Fitting a minibinder to an actinomycete alpha/beta fold hydrolase

This site on an alpha/beta fold hydrolase from Actinomycetes posed a mixed chemical problem. An 80-residue minibinder had to cover nonpolar side chains, satisfy the backbone of an exposed strand and accommodate the charges nearby. All structures and outcomes here were computed, and none was checked at the bench.

Target: MATFVLVPGGWHGAWSFEQVVPLLGRAGHTVHALTLTGLRPDDDEATVAAANLDTHADDVLRLLDEARLTGVTLVGHSYGGMVITVAADRARGRVARLVHLDAYVPRDGDSCWSSTSEEYRQAFLSGAAGTGYSVLPPAGGDPRRRPHPLASLVQTARLTGVVDEVPQREFVY

Starting binder: MREIRVLDKDGKVVRVFEIYSKNGKKSIKLSLGQLLYILFYLLEKTEGVEDPEEVERIAEKAAKELSEEFKDVQILKLVR

Backbone model:
């Protein structure tokens, strides 16, 4: 039995894990799927404009604090790899396992912007043309996707090396 | 067949799972949630097991248990 904390990729929320939550729960696990600040349906434009990578790492840390979670398996998909790395670096030993599911693995000073492909950088630019502070999702996906806070994609990860002390770390692709 | 590779923090491959389509189909359409569930179920059941034959037996048993949940997925096994 493990405690899972699931962090979605760009434009997505906790709903992206809706199929896995009951399966893991039936297997005896506790599961927390997050919707990050700036991606919640009722977040206002000021919240979206202000949300950066530190904001999203703090969403994870706040969950760990408020639910008194330790020994967690922290899972990030895609963009969520940025978030889980920063959060685990600051989690003070509460993360037992860190899982990058087809996700970013930043070093100190990396951002999603610096780490992604030229194709995705162009998509970020064109997707941000409307507001200047959020990136529209690519066409043709799930309608529950929401504009992604631009600041979270460009802020660099600031790591102390504590994340390297997580006992178990997997990269899955 | 879908192959899932799990690497440790040194970049070393520590597990490889093969997921076969039911009835020999060439592609498997799994949601992220289904992939996550299968992955962690198998990793948990094979944790600490070093004997490749024992890992395979555990994976086969797990695949039978999972077949009711994943109608398009037939067999899971560890490839070393």
């Amino acid at each position: 039995m493990a405690t899972f904390v699931l962090v979605p990729g760009g434009w997505h929320g906790a709903w992206s894990f809706e199929q896995v939550v009951p399966l893991l729960g039936r297997a005896g696990h506790t599961v927390h799927a997050l919707t990050l600040t700036g991606l919640r349906p009722d977040d206002d434009e000021a919240t979206v404009a202000a949300a950066n990578l530190d904001t999203h790492a703090d969403d994870v840390l706040r969950l760990l604090d408020e639910a008194r979670l330790t020994g967690v398996t922290l899972v990030g998909h895609s963009y969520g790899g940025m978030v889980i790395t920063v959060a685990a670096d600051r989690a003070r030993g509460r993360v037992a396992r860190l899982v990058h599911l087809d996700a970013y693995v930043p070093r100190d000073g990396d951002s999603c912007w610096s780490s992604t492909s030229e194709e995705y950088r162009q998509a970020f630019l064109s997707g941000a043309a409307g507001t200047g502070y959020s990136v529209l999702p690519p066409a043709g996906g799930d309608p529950r996707r929401r504009p992604h806070p631009l600041a979270s994609l460009v802020q660099t990860a600031r790591l102390t090396g504590v994340v390297d002390e997580v006992p178990q770390r997997e990269f899955v692709y | 067949m879908r192959e899932i590779r799990v690497l440790d923090k040194d970049g070393k491959v520590v597990r490889v799972f093969e997921i076969y389509s039911k009835n020999g189909k060439k592609s498997i359409k799994l949601s992220l949630g289904q992939l996550l569930y299968i992955l962690f179920y198998l990793l948990e059941k094979t944790e600490g097991v070093e004997d490749p034959e024992e890992v395979e037996r555990i994976a086969e048993k797990a695949a039978k248990e999972l077949s009711e949940e994943f109608k398009d997925v037939q067999i899971l096994k560890l490839v070393r």

At the outset, the binder's first strand and following loop paired with target Arg169, Phe171 and Tyr173, while its first helix lay against Phe4, Phe17, Leu23 and Leu101. Each round mutated the best design so far and was compared with it.

1. Glu3Ile/Val6Met/Leu39Met/Glu47Lys was predicted to improve binding greatly and was carried forward. On the binder's helix, Met39 reached target Leu101, Val172 and Tyr173, where leucine had only grazed Val172. On its strand, Met6 exchanged target Glu170 for Val172. Ile3 stayed peripheral, while loop residue Lys47 newly hydrogen-bonded to target Gln168, despite lying near the like-charged Arg97. Binder Leu43 and Lys9 also gained contacts. Fuller nonpolar burial plausibly helped, though no mutation was isolated.

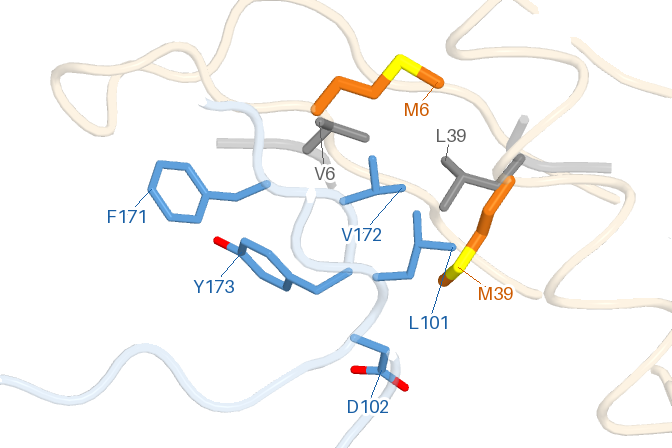
Leu39Met and Val6Met near target Leu101, Val172 and Tyr173, with the old binder laid onto the new pose, old side chains gray, new ones orange and target residues blue. Throughout, dashed lines are the polar contacts of just the one model drawn; some don't hold up in repeat predictions, and the text doesn't count them.

2. With Arg2Phe, predicted affinity fell, and the mutation was dropped. The strand's arginine had brushed target Asp102 and Tyr173; phenylalanine made no steady contact. Binder Lys9 also lost backbone bonds to target Val166 and Arg169, suggesting that the strand pairing had loosened.

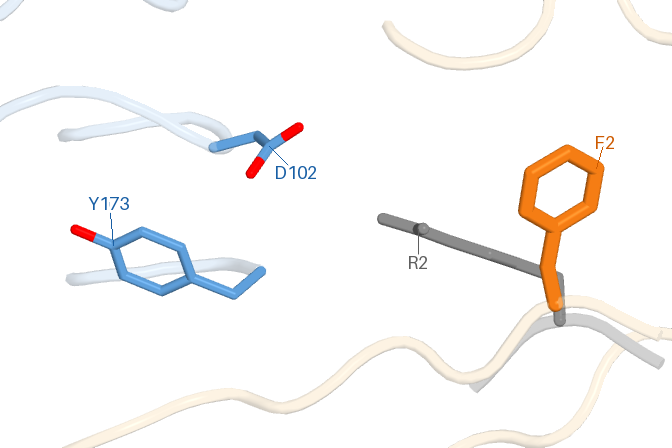
Arg2Phe beside target Asp102 and Tyr173.

3. Arg2Lys/Met6Val/Leu32Glu/Lys47Glu left modelled affinity about where it was and was not kept. On the binder's helix, Glu32 added hydrogen bonds to target His12 and His77, which leucine had simply rested against. Glu47 formed a salt bridge with target Arg97 but approached the like-charged Glu170. Val6 touched target Glu170 and Val172, Lys2 held nothing steadily, and binder Leu36 and Met39 lost some packing. Gains and losses may have cancelled.

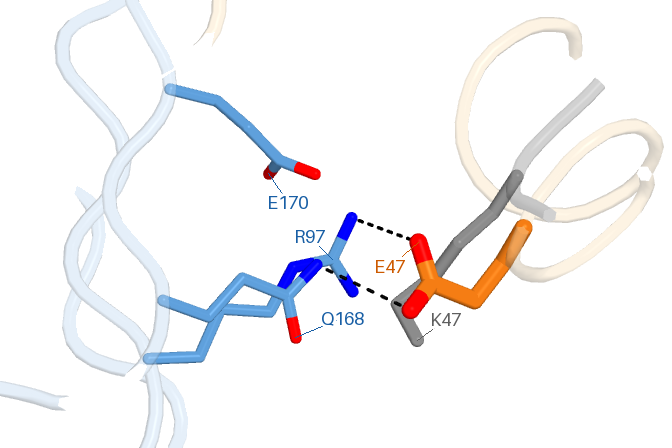
Lys47Glu among target Arg97, Gln168 and Glu170.

4. The Phe40Met variant's computed grip was tighter, making it the best design so far. This helix position kept target Phe4, Val20, Leu24 and Leu101 but gave up Leu6 and Val75. Contacts alone did not explain the gain; perhaps a flexible chain fitted the hydrophobic patch with less strain than a rigid ring.

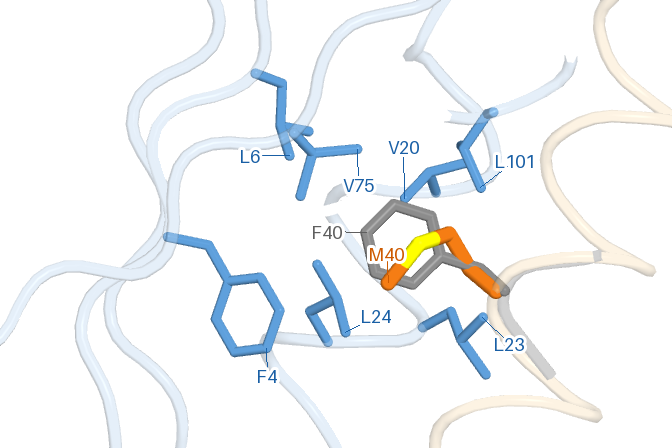
Phe40Met amid target Phe4, Val20, Leu24 and Leu101.

5. Met6Tyr/Lys9Trp/Leu32Asn/Leu36Ser was predicted to leave the binder holding on far less tightly and was discarded. Tyr6 left target Val172 for Glu170. Trp9 kept the backbone pairing with target Arg169 but lost lysine's bonds to the backbone of Asp164 and Val166. Asn32 gained a hydrogen bond to target His12, while the small, polar Ser36 retained Phe17 but no longer reached His77 or Leu101. Both lost burial and lost bonds could have contributed.

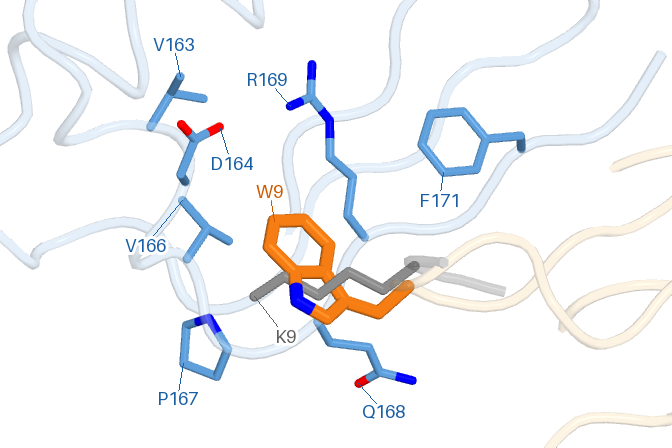
Lys9Trp near target Asp164, Val166, Gln168 and Arg169.

6. Met6Asn/Leu43Tyr was strongly unfavorable for predicted binding and was set aside. Binder Met6 and Leu43 had both covered target Val172, with Leu43 also on Val99. The variant could not be placed reliably, so I could only infer that a polar amide, a bulky phenol or both suited these valines poorly.

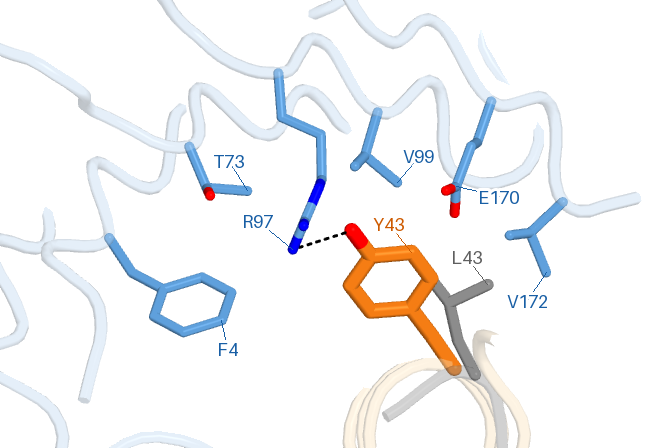
Leu43Tyr near target Val99, Glu170 and Val172.

7. Ile3Leu was expected to leave binding essentially untouched, and isoleucine stayed. Either isomer on the binder's strand only skimmed target Tyr173, so branching probably mattered little, although binder Met40 lost contact with target Phe4.

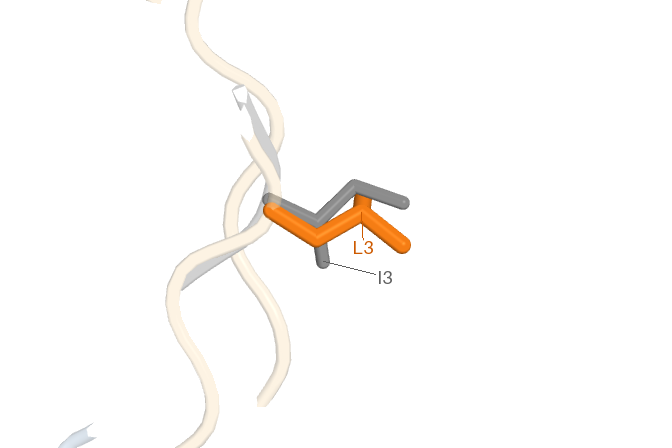
Ile3Leu, with no target residue close enough to be drawn.

8. When the binder carried Arg5Leu/Tyr37Asn/Met40Trp/Phe70Tyr, its predicted affinity fell sharply, and the set was rejected. Previously, binder Arg5 had paired with target Tyr173, Tyr37 had covered Gln19 and Leu23, Met40 had filled the hydrophobic patch, and loop residue Phe70 had touched Gln19. No dependable pose emerged. Crowding by tryptophan and loss of the ring at 37 were possible causes.

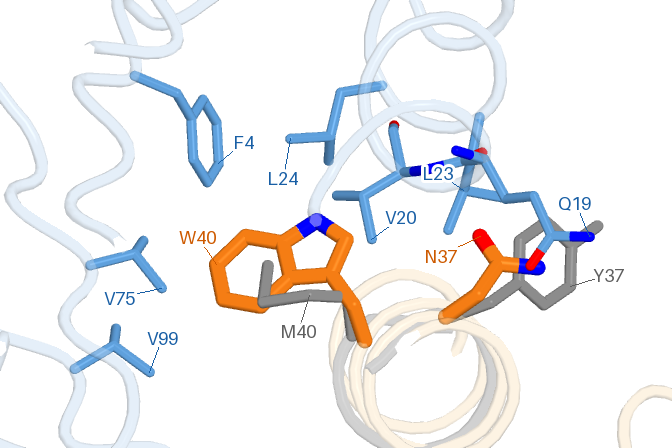
Met40Trp and Tyr37Asn laid onto the earlier design's pose, near target Phe4, Gln19, Val20, Leu23 and Leu24.

9. The Glu44Leu variant's modelled grip was neither tighter nor looser, so glutamate remained. This helix residue traded contact with target Phe4 and a salt bridge to Arg97 for packing on Leu23 and Leu24, apparently an even exchange. Elsewhere, binder Tyr37 gained a hydrogen bond to target Arg26, and Leu43 lost Val172.

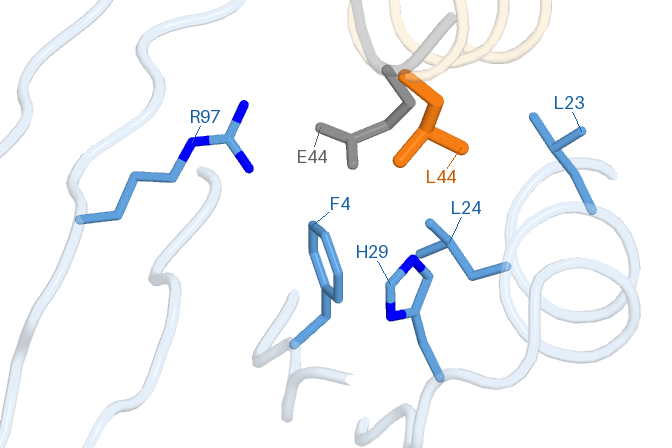
Glu44Leu near target Phe4, Leu23, Leu24 and Arg97.

10. Leu7Lys probably left the binder holding about as tightly in the model, and it was not adopted. Like leucine, lysine paired its backbone with target Phe171 and lay against Phe171 and Tyr173. Its methylene groups presumably stood in for leucine's nonpolar surface.

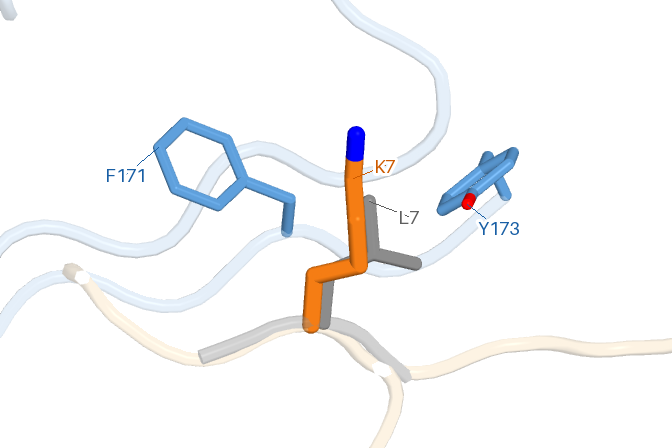
Leu7Lys against target Phe171 and Tyr173.

11. With Met6Ile/Asn23Asp/Glu69Lys/Lys71Pro, computed affinity rose, and all four were retained. Ile6 covered target Val172 as methionine had. Binder loop positions 23 and 71 made no steady contact before or after, and Lys69, on the second helix, just reached target Gln19. The contacts offered no clear explanation, though isoleucine's preference for strands or proline's rigidity might have steadied the binder.

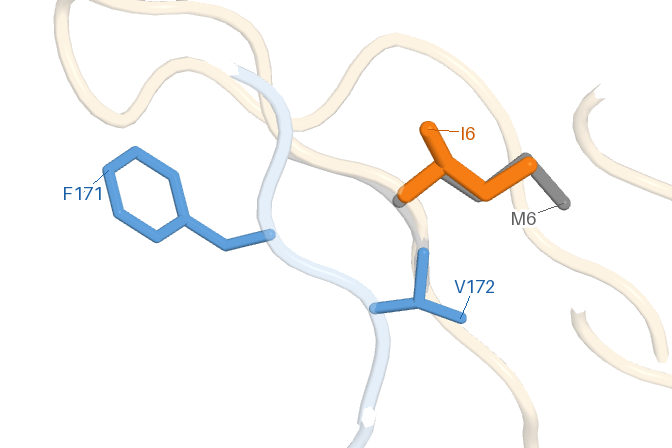
Met6Ile beside target Phe171 and Val172.

12. Tyr37Phe/Lys77Tyr was favorable for predicted binding and became the best design so far. Phe37 covered target Gln19 and Leu23 just as tyrosine had, while position 77, on the binder's third strand, still made no steady contact. Binder Arg2 gained a salt bridge to target Asp102, although Met39, Lys47 and Phe70 each lost a contact. The benefit could not be assigned to either mutation.

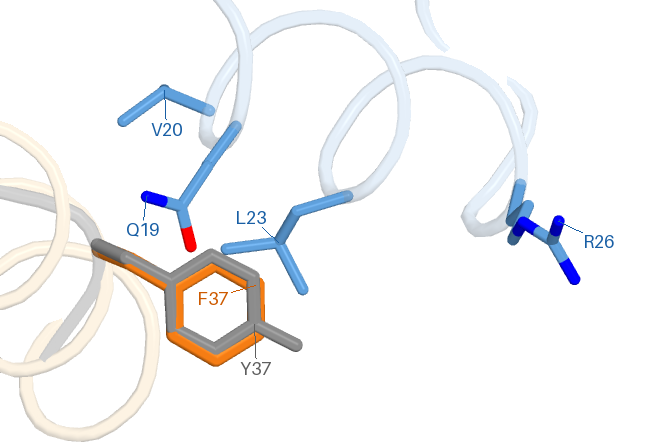
Tyr37Phe near target Gln19, Val20, Leu23 and Arg26.

13. Asp8Phe/Lys9Glu/Gln34Leu/Glu44Thr was predicted to compromise binding severely and was abandoned. Binder Asp8 and Gln34 had made only glancing contacts, whereas Lys9 had bonded to the backbone of target Asp164 and Val166, and Glu44 had paired with Arg97. With no trustworthy pose, the cause remained uncertain. I suspected Glu9, whose carboxylate could not donate hydrogen bonds to carbonyls, since round 9 had tolerated losing the Arg97 bridge.

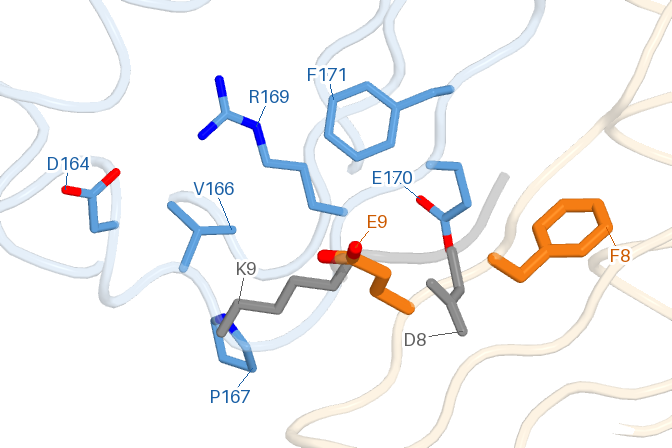
Lys9Glu and Asp8Phe near target Asp164, Val166, Arg169 and Phe171.

14. When the binder carried Lys47Arg, its expected affinity held steady, and lysine was kept. Arginine added a hydrogen bond to target Gln168 and a salt bridge to Glu170 but still lay against the like-charged Arg97. Such exposed polar contacts may have barely repaid the cost of shedding water.

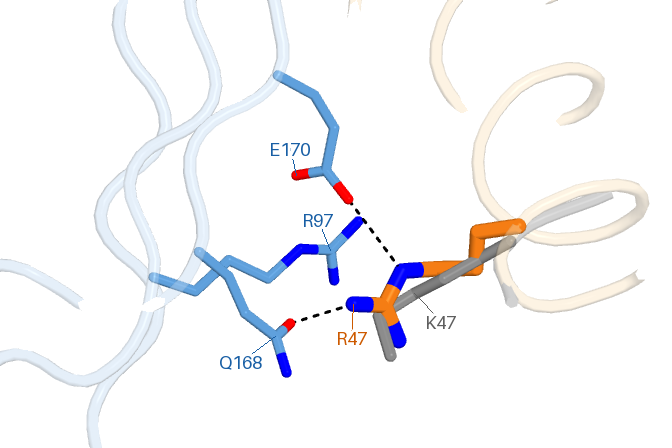
Lys47Arg among target Arg97, Gln168 and Glu170.

15. The Tyr41Phe variant's predicted grip was looser, so tyrosine stayed. Both rings, projecting from the binder's helix, rested on target Leu23, and the contacts did not account for the loss. The hydroxyl may have suited a partly exposed position.

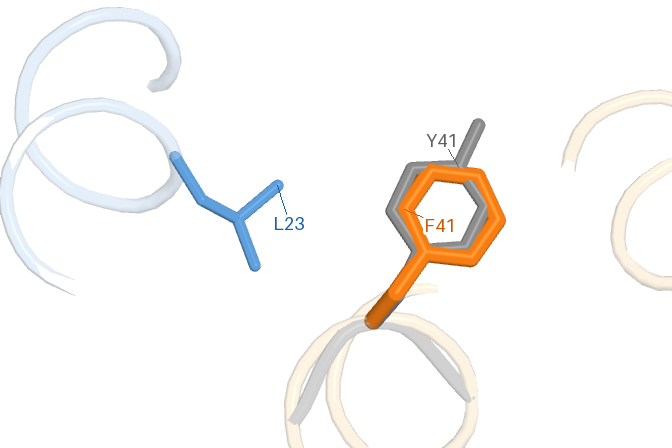
Tyr41Phe against target Leu23.

The best design overall came from round 12 and carried the mutations of rounds 1, 4, 11 and 12. It had a confidently modelled interface and was predicted to bind far better than the starting binder.

Final binder: MRIIRILDKDGKVVRVFEIYSKDGKKSIKLSLGQLLFIMMYLLEKTKGVEDPEEVERIAEKAAKELSEKFPDVQILYLVR

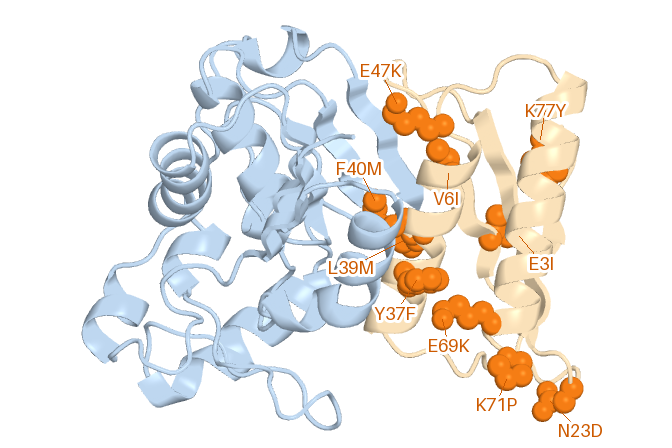
The whole final complex, with the target pale blue, the binder pale orange and side chains that differ from the start as orange spheres.

The predictions favored a paired strand beside a hydrophobic helix. Binder positions 5, 7 and 9 supplied backbone bonds to target Tyr173, Phe171 and Arg169, with leucine or lysine serving at 7. The preferred binder had an aliphatic residue at 6 over target Val172, Lys9 reaching the backbone of Asp164 and Val166, and Arg2 near Asp102. Its helix used leucines at 32, 36 and 43 and methionines at 39 and 40 to cover the target's nonpolar surface, with Phe37 and Tyr41 on target Leu23. Binder positions 3, 44 and 47 were more forgiving, and added polar contacts at 47 brought no predicted gain.

The clearest things to avoid were phenylalanines at binder positions 2, 40 and 41, each disfavored in a single-mutation comparison. Replacing Lys9, putting asparagine or tyrosine at 6, or placing small polar residues at 36 or 37 or bulky rings at 40 or 43 also looked risky, although those changes were only seen in combination.